# Nanobody mutations against a DinB-like domain-containing protein

Target, a DinB-like domain-containing protein from the Terrabacteria group: MKAQGMRERLLATVAASREREHELVAMCDDSPPPEPGVWTAKDHLAHLAAWRMYATGVLDAGRTGGQAPQMTDEIDAANAHIYEANKDKTADQVKAEARASYDSLEAAIAACSEEDLNKPHPRSPSALLWQVVPGNGHAHLGQHLWFWHAEKDDEEAAEAAMHWVYDLDRAEFPEPKSIAASTYNLGCFYSRIGRADEALFRFKQAFELDPSLKDLAKTDPDLDRMRNHPELVALIA

Starting binder, a 115-residue nanobody (VHH): QVQLQESGGGLVQAGGSLRLSCAVSGISIRDTYNYWYRQAPGKQRELVAIIDQDDITGYADSAKGRFTISRDNTKNTVYLQMDNLKPEDTAVYYCNALNSYARYWGQGTQVTVSS

Folding the sequences together gives this model.
């Protein structure tokens, strides 16, 4: 069990994310997308960097009492704007901005006290300020590694990336509700790729730790591929 | 280089027992998720058992109560104890290990259960 404070745990996740992102950095060049609508490694890196800068701004605002960064009301519109703003940058520019965004996020975390990190999130009042970091850090990278590998038909690499997120969450956020949420998300991954037996293994664990997740599971679109699976129906009844 | 080597398969009478071993080299199983899968002739490969890095286990319905997955981190070896075997357990059994970088498969070992 870790005795470290939240600041050190967050910094550990950012350091792990920086190292893991080298997988995507290694594929980053100025090649055009293989098809319209398919993201290159460069597109993924620019997107991830933009959200790390958003998280940096949210942390700074929460610490100082200032105004949090503005975002459009709709995530798809925000992501489209980020894409358009970055699509013409070179691979070298994007790589440099990715490195700078990690540096900025680390500095913002290091500047926070433990009390700052436990303030309400300025845009999600039921959440704590520190939660902006994993949501825009290592967990976000893991999701984009999943998408990157899935586009290349590499299900095993996608799976490894999602287990990397899960393992890091368990190591740094070992509280039962945090583990339940991370376990549930891994179940959702397996559900979306059609591996129902592995999804059920994760959902059983998650629901033992936090039974309230059963209510979420009843309507969660991530479970649609196995919605009528008899064991799932019984489990969430 | 990561290698997984299954052993302990063979021919056994219905009602009998076998213990499969999966010796792992090149990675530490301490930090992996370990699985047994099986594939019967003409069927798709199916999950039999899971053990995670905290030794929490899960089993397919066909294996519950009869099979036990375990591991020995000091020997870097994963086990499947199979009791009360039935002819429908006849299959090639595969171990695998999943870490944050890849899933690694063994070559498989044949289990044949005669009636």
């Amino acid at each position: 069990m870790k005795a470290q404070g939240m600041r050190e745990r967050l910094l550990a996740t950012v350091a792990a994310s920086r190292e893991r992102e080298h997988e995507l950095v290694a594929m980053c060049d100025d090649s055009p997308p293989p098809e319209p609508g398919v993201w290159t490694a460069k597109d993924h890196l620019a997107h991830l960097a933009a959200w790390r800068m958003y998280a940096t701004g949210v942390l700074d605002a929460g610490r100082t009492g200032g105004q949090a960064p503005q975002m459009t009301d709709e995530i798809d519109a925000a992501n489209a704007h980020i894409y358009e703003a970055n699509k013409d940058k070179t691979a070298d520019q994007v790589k440099a901005e990715a490195r700078a965004s990690y540096d900025s996020l680390e500095a913002a975390i290091a500047a926070c006290s433990e009390e700052d990190l436990n303030k309400p999130h300025p845009r999600s009042p039921s959440a704590l300020l520190w939660q902006v970091v994993p949501g825009n850090g290592h967990a976000h990278l893991g999701q984009h590694l999943w998408f990157w590998h899935a586009e290349k038909d590499d299900e095993e690499a996608a799976e490894a990336a999602m287990h990397w997120v899960y393992d890091l969450d368990r190591a740094e956020f070992p509280e039962p509700k945090s583990i339940a949420a991370s376990t549930y998300n891994l179940g959702c991954f397996y559900s979306r790729i059609g591996r129902a037996d592995e999804a059920l293994f994760r959902f059983k664990q998650a629901f033992e730790l936090d039974p309230s997740l059963k209510d979420l599971a009843k309507t969660d679109p991530d479970l649609d591929r196995m919605r009528n699976h008899p064991e799932l129906v019984a489990l969430i009844a | 280089q990561v290698q997984l080597q299954e052993s302990g398969g063979g021919l056994v009478q219905a009602g009998g027992s076998l213990r499969l071993s999966c010796a792992v080299s090149g990675i530490s199983i301490r930090d992996t998720y370990n699985y047994w899968y099986r594939q019967a002739p003409g069927k798709q490969r199916e999950l039999v058992a899971i053990i995670d890095q905290d030794d929490i286990t899960g089993y397919a319905d066909s294996a519950k109560g009869r099979f036990t997955i375990s591991r020995d981190n000091t020997k870097n070896t994963v086990y499947l104890q199979m009791d009360n075997l039935k002819p429908e357990d006849t299959a090639v059994y595969y171990c695998n290990a999943l870490n944050s970088y890849a899933r690694y498969w063994g070559q498989g070992t044949q289990v044949t259960v005669s009636s």

The site is mostly helical and rich in charge. The binder's CDR3 lies against target E156, E159, H163 and W164, and CDR1 meets target H163, Y166 and D167. CDR2 reaches target R170 and F201, while framework residues contact target R195, D197, E198 and R202. Numbering is sequential along each chain and follows no antibody scheme.

All structures and outcomes here are computed, not measured by experiment. Each mutant is built on, and compared with, the template, meaning the best design so far.

## G58→D + A102→M

The G58→D + A102→M mutant's predicted binding falls far below the template's. In the starting binder, G58 in CDR2 only grazes target F201, as A102 in CDR3 does target A160. The mutant cannot be placed reliably on the target, so there are no new contacts to explain the loss or assign it to either mutation. Both are dropped.

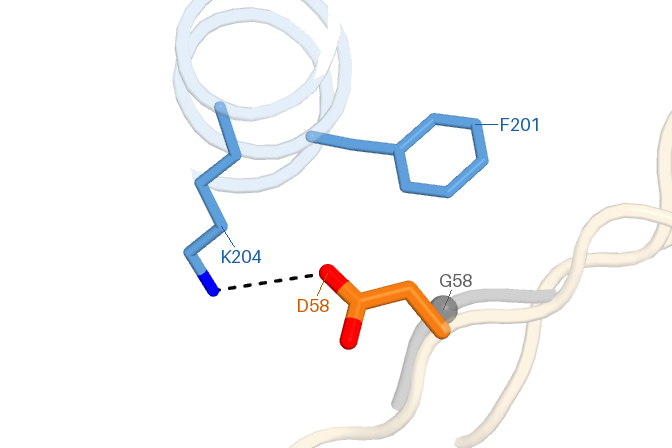
G58→D beside target F201 and K204, with the old side chain in gray, the new one in orange and target residues in blue. In every panel, a dashed line is a polar contact in that particular model; some don't hold up in repeat predictions, and the text doesn't count them.

## Y33→D

Owing to Y33→D, the modelled complex strengthens. In CDR1, Y33 rests against target H163, Y166 and D167 and hydrogen bonds to D167. Of these, D33 keeps only H163, but it forms a salt bridge with target R202, and binder Q53 gains a hydrogen bond to H163. Pairing with the arginine seems worth more than the ring's broader packing. This mutant becomes the template.

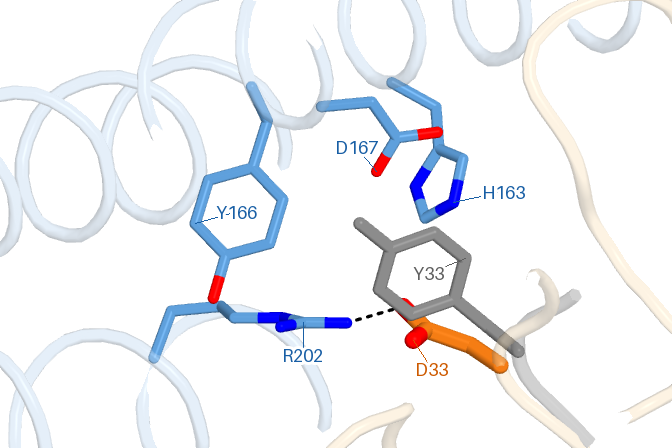
Y33→D with target H163, Y166, D167 and R202.

## R103→K

Note on R103→K: predicted binding goes up. At this CDR3 position, both side chains form a salt bridge with target E159 and sit near the like charge of target R195. Lysine also nestles against target E156 and E159, and binder L98 gains contact with target A160. The slimmer lysine may fit this particular template better, and it is carried forward.

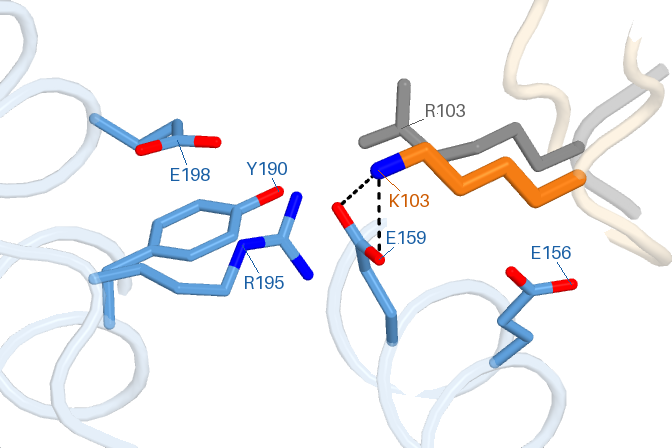
R103→K with target E156, E159, Y190, R195 and E198.

## D33→Q + K103→R

Per the model, D33→Q + K103→R probably lowers affinity sharply. Neutral Q33 reduces the salt bridge with target R202 to a hydrogen bond, while R103 keeps its bridge to target E159 but loses the packing there. Binder Y35 gains a hydrogen bond to R202, but binder I56 and L98 come away from target F201 and A160, respectively. The lost charge pair plausibly contributes, though this mutant cannot separate the two changes. The template stays.

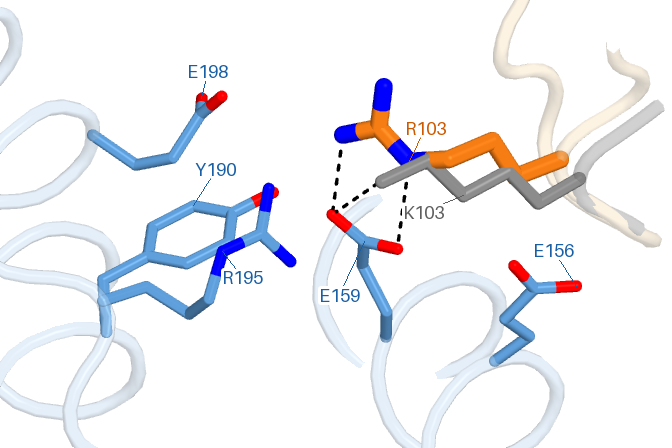
K103→R with target E156, E159, Y190, R195 and E198.

## G58→L + K103→R

With G58→L + K103→R, the nanobody is predicted to bind much more weakly than the template. L58 lies against target F201, which glycine hardly reaches. R103 trades packing against target E159 for an added salt bridge with target E198, and binder L98 loses target A160. These mixed changes do not explain so large a drop. Neither mutation is kept.

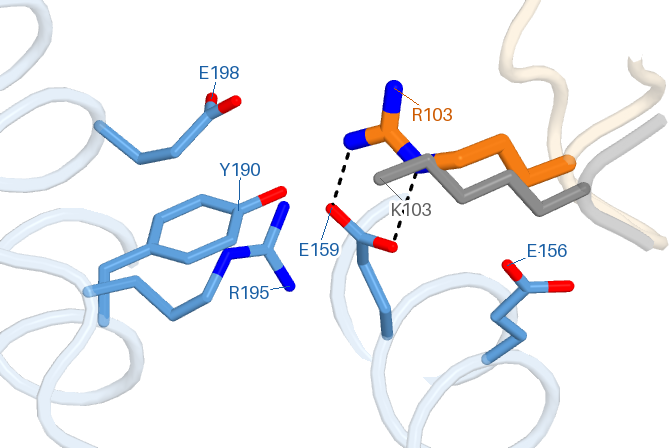
K103→R among target E156, E159, Y190, R195 and E198.

## Y101→N + K103→Q

In computed binding, the Y101→N + K103→Q mutant greatly underperforms the template. In CDR3, Y101 only brushes target R20 and A160, and N101 brushes A160 alone. Q103 still lies against target E156 but offers target E159 a hydrogen bond in place of a salt bridge and packing. Losing the positive charge beside these glutamates is the likelier cause, although it is not tested alone. The template is unchanged.

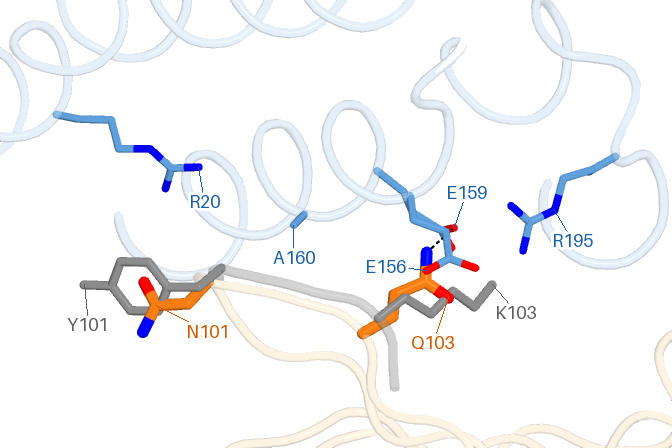
Y101→N + K103→Q with target R20, E156, E159, A160 and R195.

## I56→D + G58→Y

Owing to I56→D + G58→Y, both in CDR2, the complex is predicted to strengthen. D56 retains the isoleucine's contact with target F201 and adds a hydrogen bond to target Q205. Where glycine offers almost nothing, Y58 spreads across target D197, L200 and F201 and hydrogen bonds to D197. Tyrosine's ring and hydroxyl appear well matched to this nonpolar patch with an acidic edge, but either mutation could supply the gain. Both enter the template.

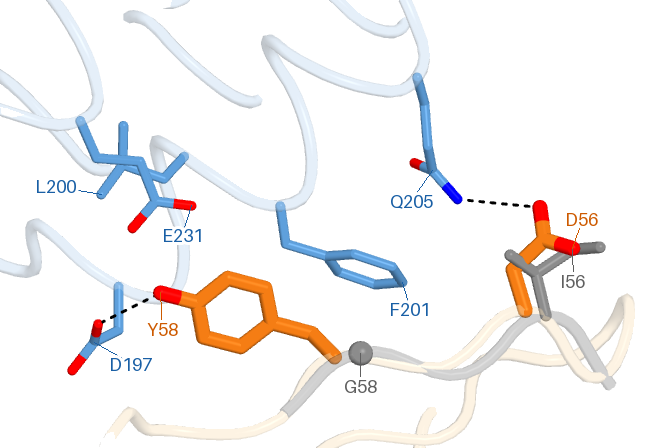
I56→D + G58→Y with target D197, L200, F201, Q205 and E231.

## D52→L

Note on D52→L: expected binding goes down steeply. In CDR2, D52 sits against target F201, forms a salt bridge with target R202 and hydrogen bonds to target Q205. Leucine keeps only the F201 contact. The binder also loses I50's packing against target E198, D56's against F201, and Y58's hydrogen bond to target D197. The aspartate's polar bonds probably help seat the whole loop, and D52 stays.

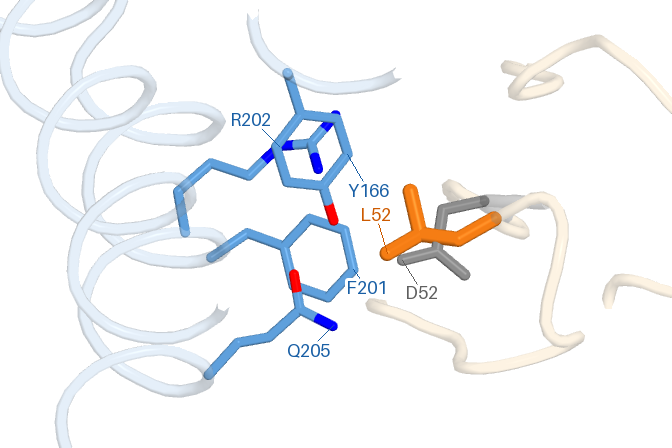
D52→L with target Y166, F201, R202 and Q205.

## D33→Q

Per the model, D33→Q alone probably lowers affinity for the target. Glutamine preserves the contact with target H163, but the salt bridge to target R202 becomes a hydrogen bond. Aspartate has now outdone both tyrosine and glutamine here, which suggests that the negative charge itself matters. The template keeps D33.

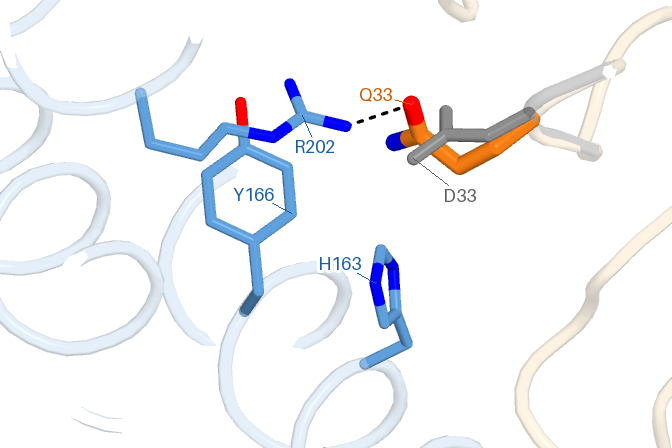
D33→Q with target H163, Y166 and R202.

## N99→M

With N99→M, the nanobody is expected to bind far more weakly than the template. N99 in CDR3 makes only glancing contact with target A160 and H163. Methionine skims A160 alone, and binder D33 loses its packing against H163. Such small changes do not account for the drop, so the asparagine may instead support the loop's shape. N99 is retained.

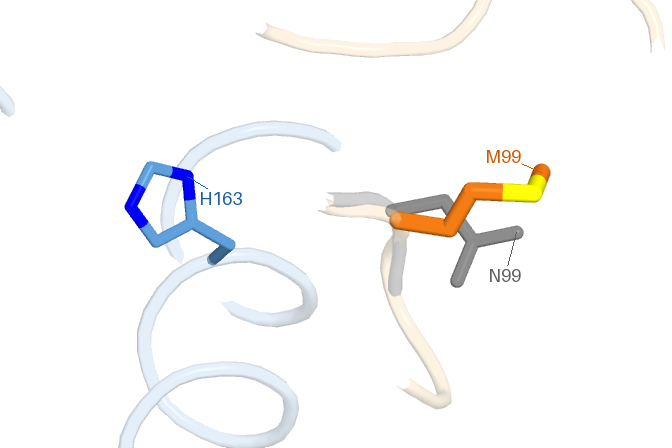
N99→M with target H163.

## K103→R

The K103→R mutant's predicted binding roughly parallels the template's. Arginine keeps the salt bridge to target E159 and the contact with target E156. It no longer packs against E159, and binder D33, I50 and L98 lose packing against target H163, E198 and A160, respectively, at no clear cost. Lysine's earlier advantage therefore seems to depend on the surrounding design. K103 remains in the template.

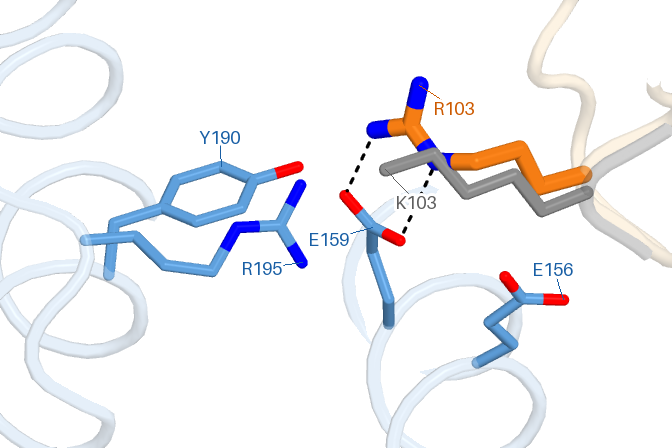
K103→R with target E156, E159, Y190 and R195.

## Y101→N

After Y101→N, the modelled complex holds about as well as before. In this template Y101 leans on target R20, whereas N101 just grazes target A160. The ring appears dispensable, which points toward K103→Q as the costly part of the earlier pair, albeit on a different template. The mutation is not adopted.

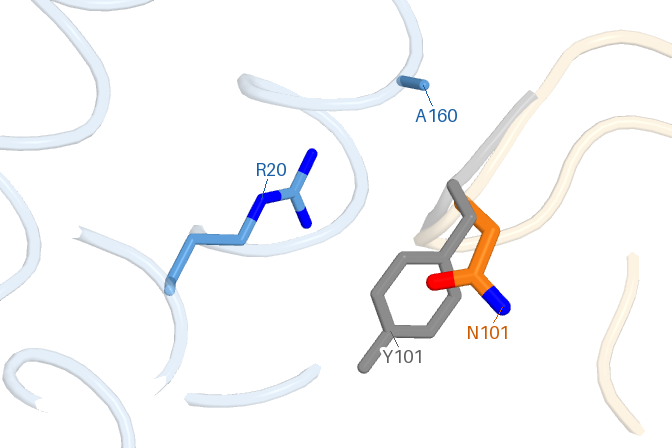
Y101→N with target R20 and A160.

## L98→V + S100→R

Note on L98→V + S100→R: predicted binding goes far down. In the template's CDR3, L98 fits against target E159, A160 and H163. Binder S100 touches target W164 and hydrogen bonds to target D167, with a backbone hydrogen bond to target R20. No dependable bound structure emerges for the mutant. Valine may be too short or arginine too bulky, but their effects cannot be separated. Both are discarded.

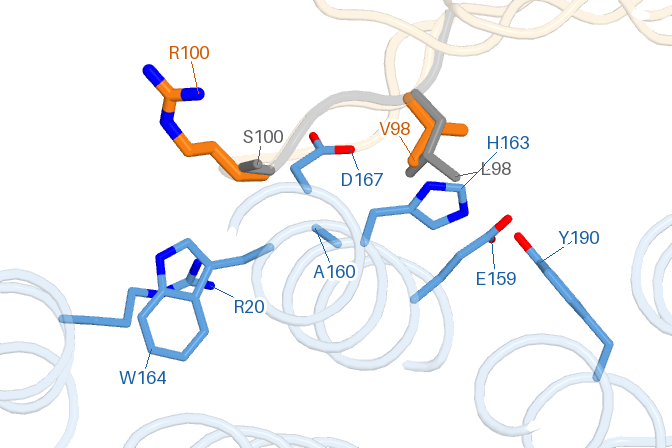
L98→V + S100→R with target R20, E159, A160, H163, W164 and D167.

## D54→S

Per the model, D54→S probably leaves affinity about the same. In CDR2, D54 forms a salt bridge with target R170, which serine scarcely reaches. Binder Q53 picks up a hydrogen bond to R170, and this may offset the loss. The template keeps D54.

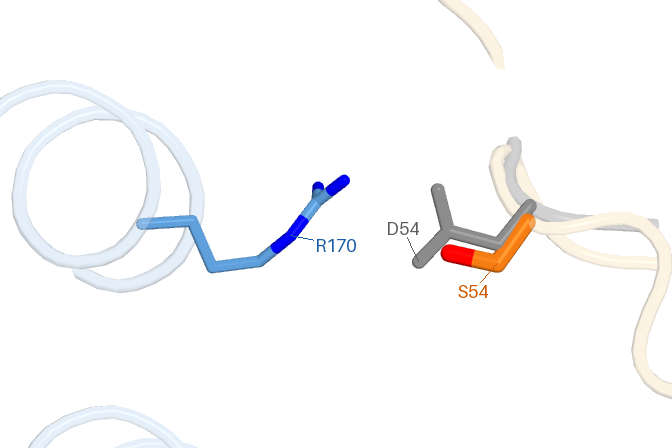
D54→S with target R170.

## Y33→D + I56→D + G58→Y + R103→K

The best design overall carries these four mutations. Its interface is modelled with confidence, and its predicted binding is far better than the starting nanobody's.

Final sequence: QVQLQESGGGLVQAGGSLRLSCAVSGISIRDTDNYWYRQAPGKQRELVAIIDQDDDTYYADSAKGRFTISRDNTKNTVYLQMDNLKPEDTAVYYCNALNSYAKYWGQGTQVTVSS

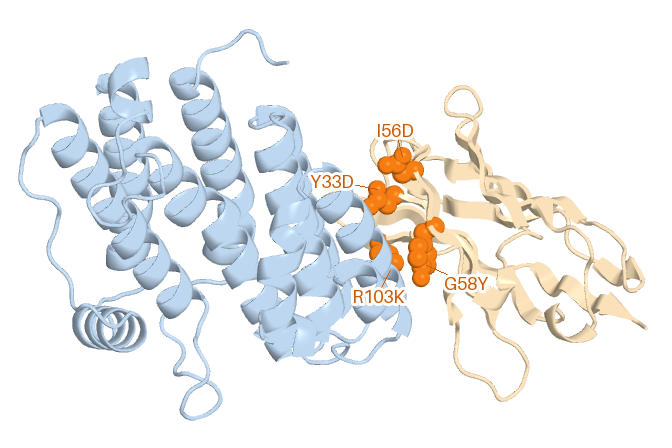
The final complex, with the target in pale blue, the binder in pale orange and the side chains that differ from the start as orange spheres.

## What the target wants from a binder

The predictions favor acidic side chains at binder positions 33 and 52, both paired with target R202. They also favor a positive charge at binder 103, facing target E159, where lysine matches or beats arginine. Around target F201, they favor binder D56 and Y58 together, combining packing with hydrogen bonds to target Q205 and D197. In CDR3 they support keeping L98, N99 and S100, while binder positions 54 and 101 tolerate serine and asparagine, respectively.

The changes to avoid, by the same predictions, are removing the charge at binder 33 or 52 and placing methionine at 99. Neutral glutamine at 103, aspartate or leucine at 58, methionine at 102, valine at 98 and arginine at 100 are also suspect, though each fares badly only in a pair and is never tried alone.